# Designing a minibinder against a Eubacteriales nucleotidyltransferase

The target is a predicted nucleotidyltransferase from Eubacteriales.

Target sequence: MKIDESISFLEGTTKTFIAEKIQYLISRIPDLEYIILFGSYARTEQTIKSDIDLMAITSCIPDRLLRGDLCSEFDEENIDLVFYDIETFRNSECLLVSQVKKEGIVLWKKK

Starting binder sequence: QKSFEYRYKRLRRFLRKLKRKSYVIFDDEFAEKAYKKYQELAKKNGFEFSKADFMEVFRQQLQ

A model of the two together, with the target as the first chain:
Amino acid sequence: MKIDESISFLEGTTKTFIAEKIQYLISRIPDLEYIILFGSYARTEQTIKSDIDLMAITSCIPDRLLRGDLCSEFDEENIDLVFYDIETFRNSECLLVSQVKKEGIVLWKKK
Amino acid sequence: QKSFEYRYKRLRRFLRKLKRKSYVIFDDEFAEKAYKKYQELAKKNGFEFSKADFMEVFRQQLQ
């Protein structure tokens, strides 16, 4: 699977889990452009207690209720799901985006 | 002194509490009040978080 190649550096159970979550996000989010791994997992500094940090970048941001539902579902599985529209991501100077651009690993990109 | 990751995780916890109020309209007036409250929490915990960064993340997650 193409997604597994992007995260081949991770432990096998974690790779399978992340790959399944990516497929789920693809099925639930219209206008999805990128899914990016960032934070401690992207830096290979994760511990057992670390959250997985994912950014979903979209061409049109999902409505707030969908974002809320997905964030709640992912929180229960220790995934910090963050949404960004692609134009804001490209133009942003904020520290979060700067960090994601510096260390982020693209797990999935729309073709 | 606080790392970016620490400050971001505090912001995420703050925003998660707001997300639980799914029927609330998160307009700019609400965002200003939320920023003032978060700024107070940040000062209590010994860090700062720029208003511009807060507002961008707030808009992307809740608006």

All structures and effects described here are computed from models of the binding interface, not measured.

## The first and third binder helices

Candidate 1 makes E5T, V24Y and E56H in the starting binder. E5 forms a salt bridge with target R43, V24 grazes target R64, and E56 hydrogen-bonds to target Y84 and S92 while resting against T88 and C94. Predicted affinity falls sharply. No reliable binding pose emerges, so the cause is hard to place.

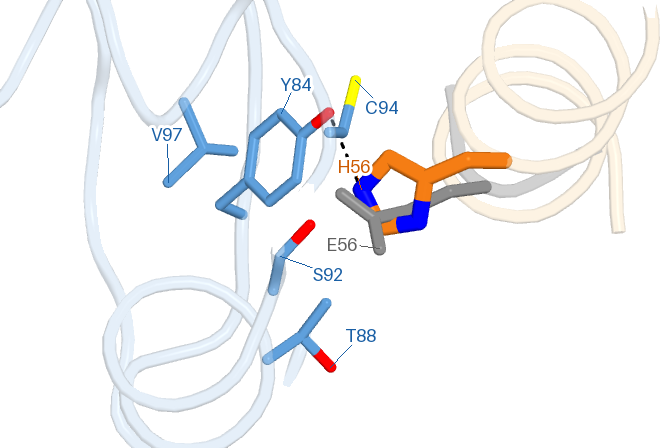
E56H near target Y84, T88, S92 and C94, with the old side chain gray, the new one orange and target residues blue. Throughout, dashed lines are the polar contacts of just the one model drawn; the text counts only contacts that most of the models share.

Candidate 2 tries R7Q, K21S and E56D. R7 brushes target L95, K21 has no steady partner, and E56 bonds to target Y84 and S92. The predicted loss is large, again without a dependable pose. Aspartate keeps the charge but is shorter, so reach may matter at position 56.

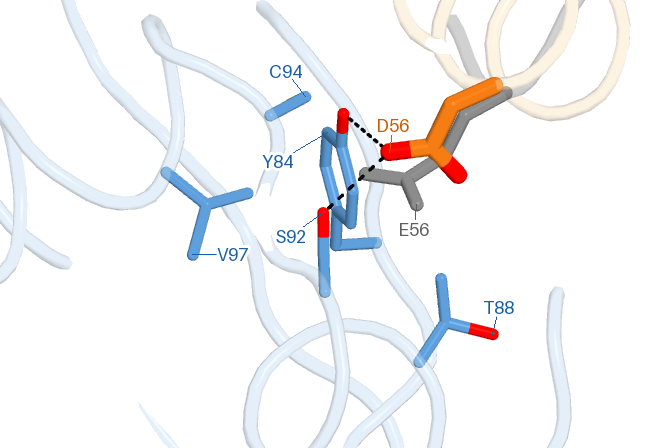
E56D beside target Y84, T88, S92 and C94.

Candidate 3 carries F4V, R16K and K21R. F4 lies against target L95, L96 and Q99, R16 pairs with target D75, and K21 is free. Predicted binding is weaker. V4 keeps the same neighbors and R21 finds none, but K16 loses the salt bridge, a plausible cost. Binder Q61 also loses contacts with target V82 and F83.

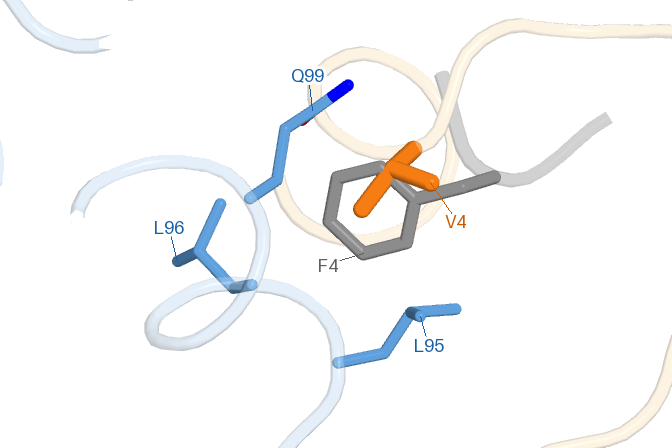
F4V beside target L95, L96 and Q99.

Candidate 4 introduces E5S, Y8F and K19E. Binder E5 pairs with target R43 but sits near the like-charged target D53; Y8 touches target L96, and K19 skims target C71. Predicted affinity rises, and this becomes the working design. F8 contacts target F38, V82 and L96, S5 and E19 touch the target only lightly, and binder R16 adds contacts with target C71 and S72. Dropping the hydroxyl may suit the nonpolar patch, and serine may relieve repulsion, though neither effect is isolated.

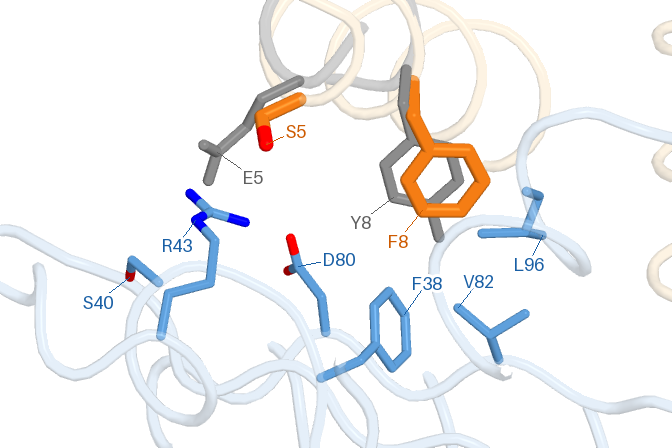
Y8F and E5S among target F38, R43, D80, V82 and L96.

Candidate 5 applies S5M, F8Y and E56N. S5 grazes target R43, F8 occupies the patch around target L96, and E56 retains its bonds to target Y84 and S92. A large predicted loss follows, with no trustworthy pose. Tyrosine at position 8 allowed a pose in the starting binder, so suspicion falls more on the shorter, neutral N56.

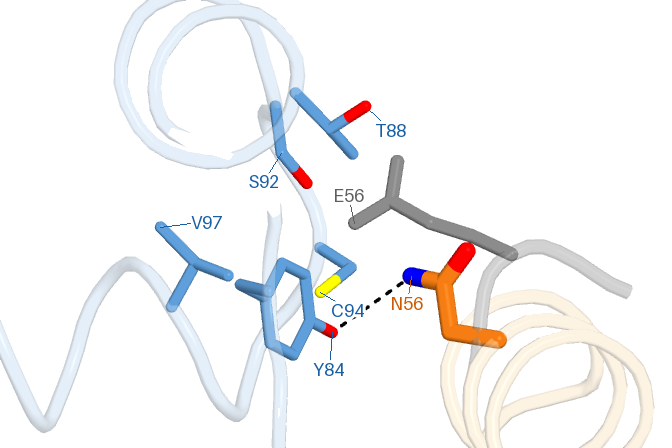
E56N beside target Y84, T88, S92 and C94.

Candidate 6 combines F4I, F30Y and V57F. F4 lies against target L95, L96 and Q99, F30 has no steady target contact, and V57 scarcely reaches target Y84 and L96. The result is a predicted gain, making this the working design. I4 keeps target L95 and Q99, Y30 stays uninvolved, and F57 settles against target V82 and L96. Binder F8 trades target F38 and V82 for C94, while binder S5 and Q60 gain hydrogen bonds to target Q99 and T88, respectively. The ring at 57 may fill nonpolar space that valine left open.

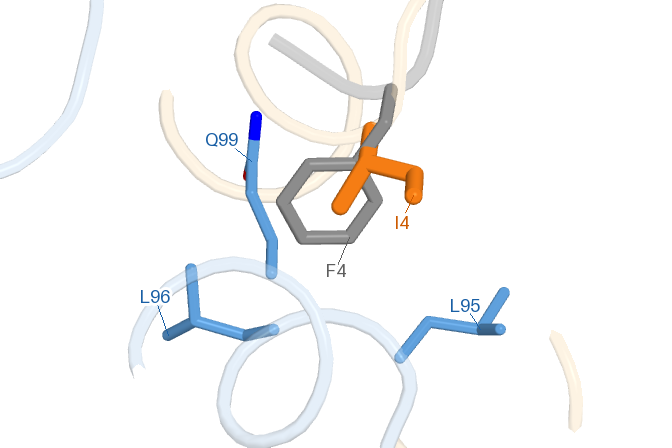
F4I beside target L95, L96 and Q99.

## The polar contacts around target D80 and Y84

Candidate 7 makes S5N, E19D and Q60F. S5 bonds to target Q99, E19 brushes target R64 and G68, and Q60 hydrogen-bonds to target D85 and T88. Predicted binding is much weaker. D19 gains a salt bridge with target R64, but N5 loses its bond, and F60 lies against target I61, Y84, D85 and T88 without side-chain hydrogen bonds. A ring probably cannot replace glutamine's amide at this polar spot.

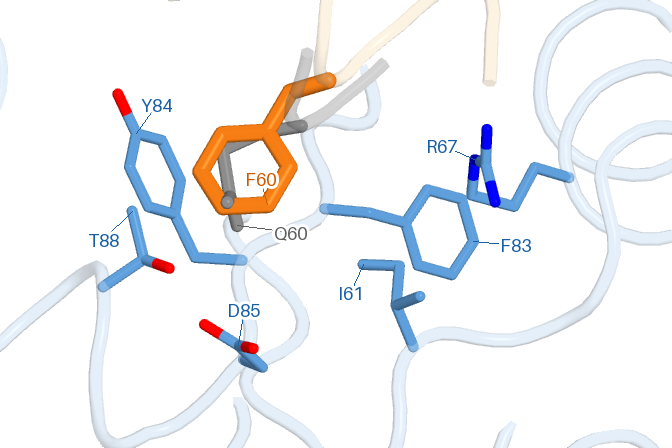
Q60F among target I61, R67, Y84, D85 and T88.

Candidate 8 tests E56Q, Q60I and L62D. E56 and Q60 bond to the target's surface around Y84, and L62 skims target R64 and R67. Predicted affinity drops steeply, and the pose becomes uncertain. Glutamine preserves the length at 56 but not the charge, and isoleucine cannot make Q60's side-chain bonds; either could be responsible.

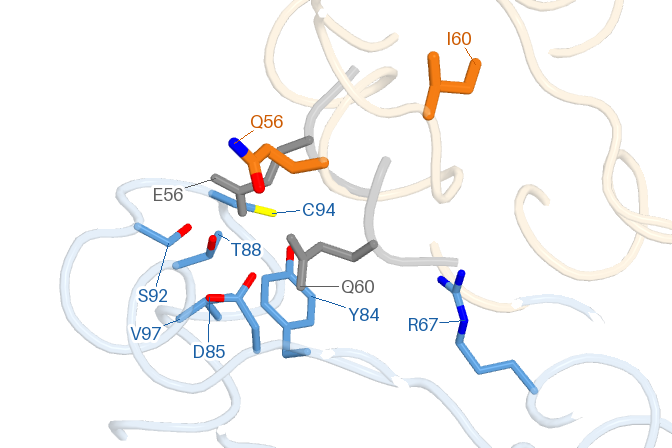
E56Q and Q60I, overlaid on the earlier design's pose, near target Y84, D85, T88 and S92.

Candidate 9 brings K9D, R12Y and E56D. K9 forms salt bridges with target D53 and D80, R12 pairs with target D75 and D80 and bonds to the L81 backbone, and E56 engages target Y84 and S92. The predicted loss is large, and no pose is well supported. Removing positive charges and facing the target's aspartates with another aspartate is likely unfavorable, but E56D confounds that reading.

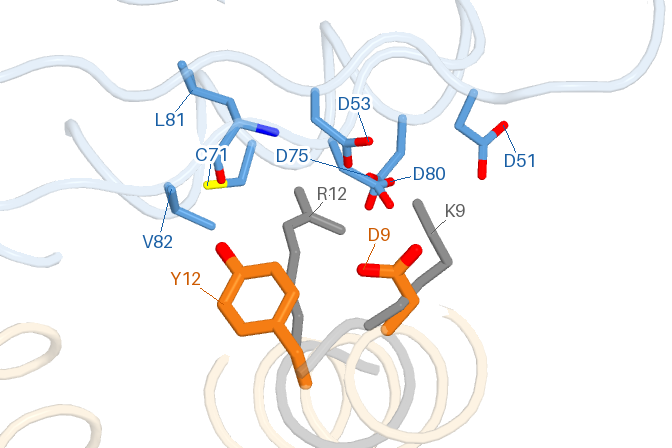
R12Y and K9D, overlaid on the earlier design's pose, near target D53, D75, D80 and L81.

Candidate 10 has F57V, R59G and L62V. F57 covers target V82 and L96, R59 grazes target R67, and L62 grazes target R64 and R67. Predicted binding weakens greatly. V57 only brushes target Y84 and C94, G59 loses contact, and V62 remains peripheral. Binder K9 and R12 also lose salt bridges to target D80 and D75, respectively. This fits a need for bulk at 57, although glycine may also destabilize the helix.

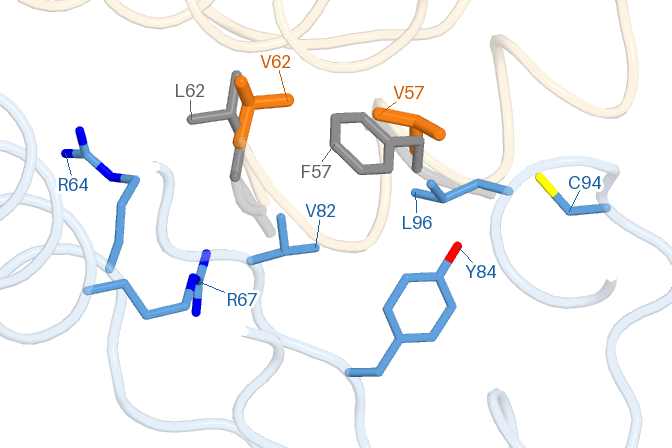
F57V and L62V near target R64, R67, V82, Y84 and L96.

Candidate 11 makes S5F, F8Q and K9M. S5 bonds to target Q99, F8 rests on target C94 and L96, and K9 pairs with target D53 and D80. Predicted affinity falls. F5 makes only glancing contacts, Q8 retains just target L96, and M9 has no steady partner. The lost salt bridges and reduced nonpolar packing probably both contribute.

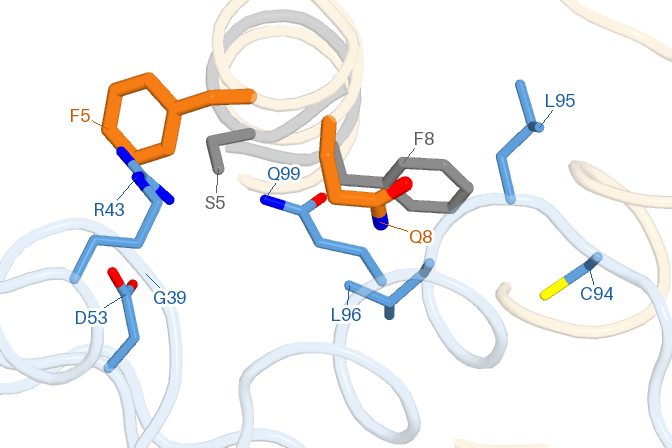
S5F and F8Q near target R43, D53, C94, L96 and Q99.

## The target's V82 strand and L95 helix

Candidate 12 carries I4L, R12K and Q61N. I4 touches target L95 and Q99, and R12 engages target D75, D80 and L81. Q61 rests on target V82, bonds to the F83 backbone, and meets target R67 through its own backbone. There is a large predicted loss. L4 and K12 keep much the same partners and N61 still bonds to target F83, but the backbones of binder positions 61 and 63 let go of target R67. The shorter asparagine may displace the binder's end, though such modest changes hardly explain the size of the loss.

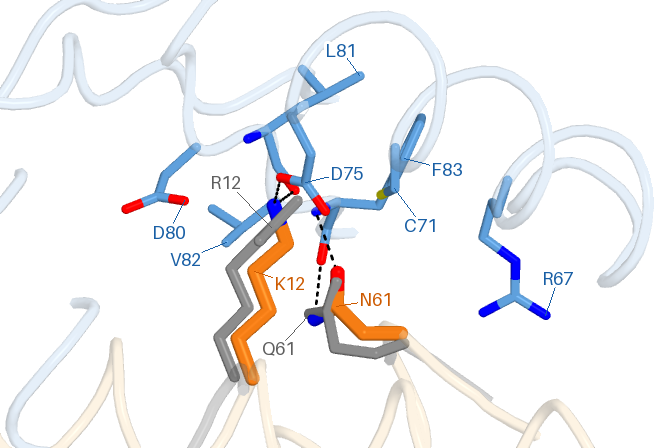
R12K and Q61N near target R67, D75, D80, L81 and F83.

Candidate 13 tries I4M, R7N and R12K. I4 contacts target L95 and Q99, R7 brushes target L95, and R12 spans target D75 and D80. Predicted binding is weaker. M4 shifts to target L96, N7 loses touch, and K12 keeps target D75 and L81 but not D80. Arginine's broad guanidinium group may span the acids more reliably than lysine's amine.

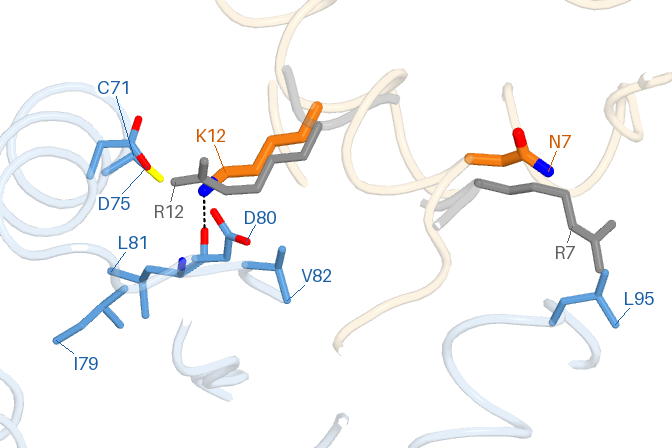
R12K and R7N near target D75, D80, L81, V82 and L95.

Candidate 14 introduces R16T, E56M and F57M. R16 engages target C71, S72 and D75, E56 bonds to target Y84 and S92, and F57 covers target V82 and L96. Predicted affinity plunges, leaving no credible pose. Every candidate that replaces E56 has lost its pose, suggesting that both glutamate's length and its carboxylate matter, although it is never changed alone.

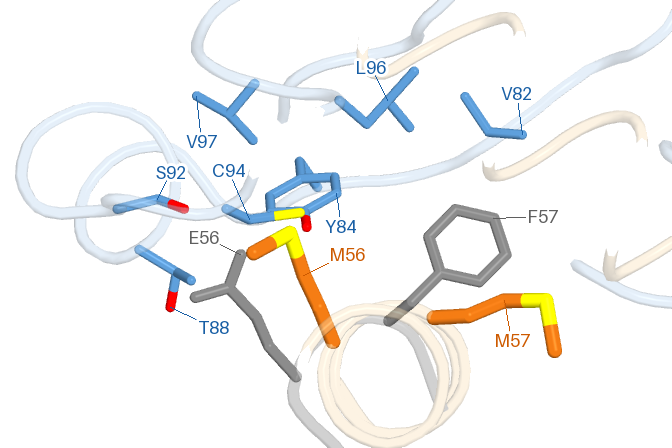
E56M and F57M, overlaid on the earlier design's pose, near target V82, Y84, S92 and L96.

Candidate 15 combines I4Y, R7E and L62M. I4 sits against target L95 and Q99, R7 skims target L95, and L62 skims target R64 and R67. The predicted loss is large. Y4 contacts target F38, L96 and Q99 but leaves L95, and binder S5 loses its bond to target Q99. E7 has no steady partner, and M62 stays peripheral. Tyrosine may shift the first helix, or the charge reversal may hurt; the contacts do not settle it.

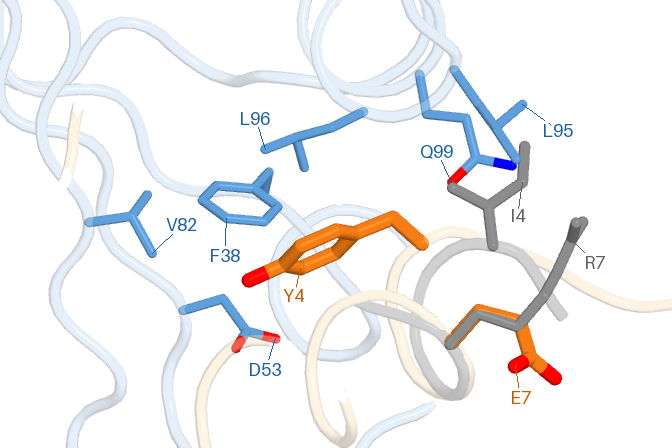
I4Y and R7E near target F38, L95, L96 and Q99.

Candidate 16 applies I4L, E48T and Q61N. I4 touches target L95 and Q99, E48 has no steady target contact, and Q61 engages target R67, V82 and F83. Predicted affinity declines. L4 keeps its neighbors and T48 stays free, but N61 holds only target F83, and binder S5 loses its bond to target Q99. Candidate 12 shares I4L and Q61N and fares worse, hinting that its R12K adds a cost.

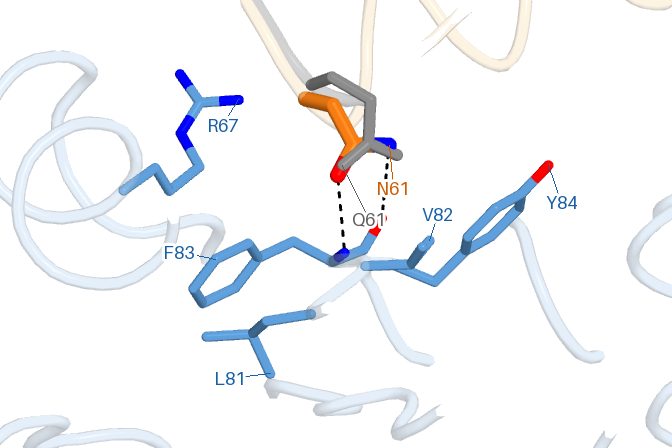
Q61N beside target R67, V82 and F83.

Candidate 17 makes F8I, K9Y and Q61N. F8 rests on target C94 and L96, K9 pairs with target D53 and D80, and Q61 engages target R67, V82 and F83. Predicted binding is far weaker. I8 keeps only target L96, Y9 finds no steady partner, and N61 again holds only target F83. As in candidate 11, losing the ring at 8 and the charge at 9 together appears costly.

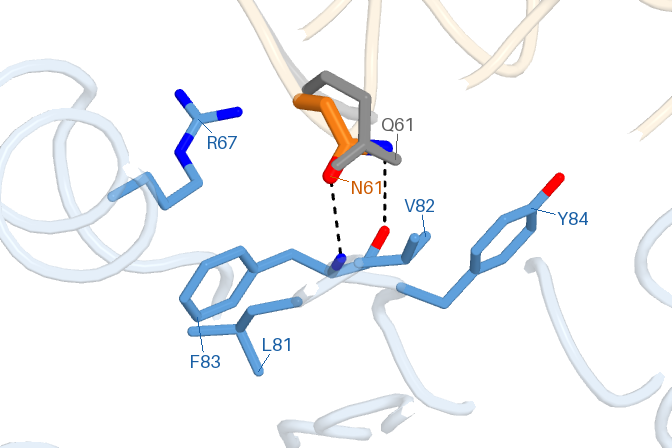
Q61N near target R67, L81, V82, F83 and Y84.

Candidate 18 tests S5K, E19Q and Q61Y. S5 bonds to target Q99, E19 brushes target R64 and G68, and Q61 lies along target V82 and F83. Predicted affinity falls a long way. K5 pairs with target D53, but binder K9 loses that partner. The backbone of Q19 bonds to target R64, and Y61 keeps only its backbone bond to target R67. Glutamine's length and amide probably suit the exposed strand backbone better than a ring does.

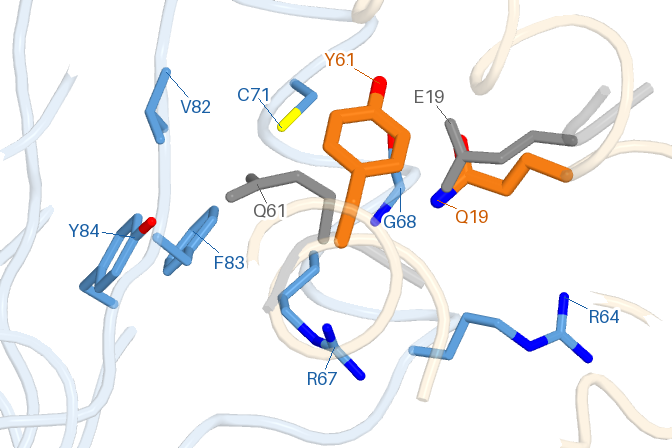
Q61Y and E19Q near target R64, R67, G68, V82 and F83.

## The whole interface

Candidate 6 is the best design overall, carrying F4I, E5S, Y8F, K19E, F30Y and V57F. Its modelled interface is confident, and its predicted binding is much stronger than the starting binder's.

Final binder sequence: QKSISYRFKRLRRFLRKLERKSYVIFDDEYAEKAYKKYQELAKKNGFEFSKADFMEFFRQQLQ

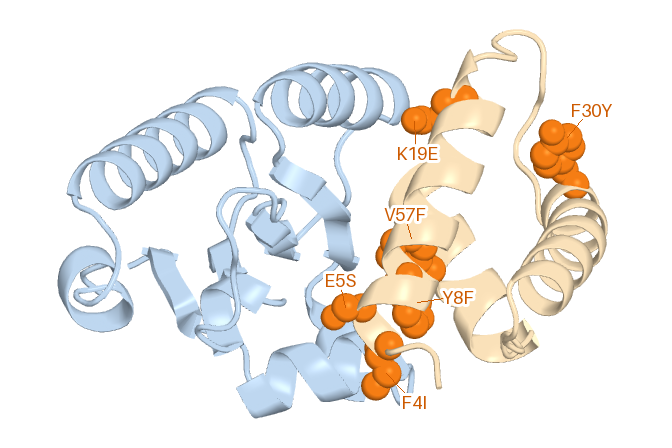
The final complex, with the target pale blue, the binder pale orange and side chains that differ from the start as orange spheres.

Because the substitutions come in groups, preferences at single positions are inferences. The predictions favor nonpolar binder side chains over target V82, C94, L95 and L96: isoleucine at 4 and phenylalanine at 8 and 57, with a small serine at 5 bonding to target Q99. They favor positive charge at binder K9, R12 and R16, facing target D53, D75 and D80, with arginine preferred at 12 and 16.

On the binder's third helix, they favor long polar side chains: E56 for target Y84 and S92, Q60 for target D85 and T88, and Q61 for the target's F83 backbone, with the binder's terminal backbone held by target R67. They argue against replacing E56, even conservatively, removing the first helix's positive charges, shrinking F8 or F57, and putting rings or shorter side chains in place of Q60 and Q61.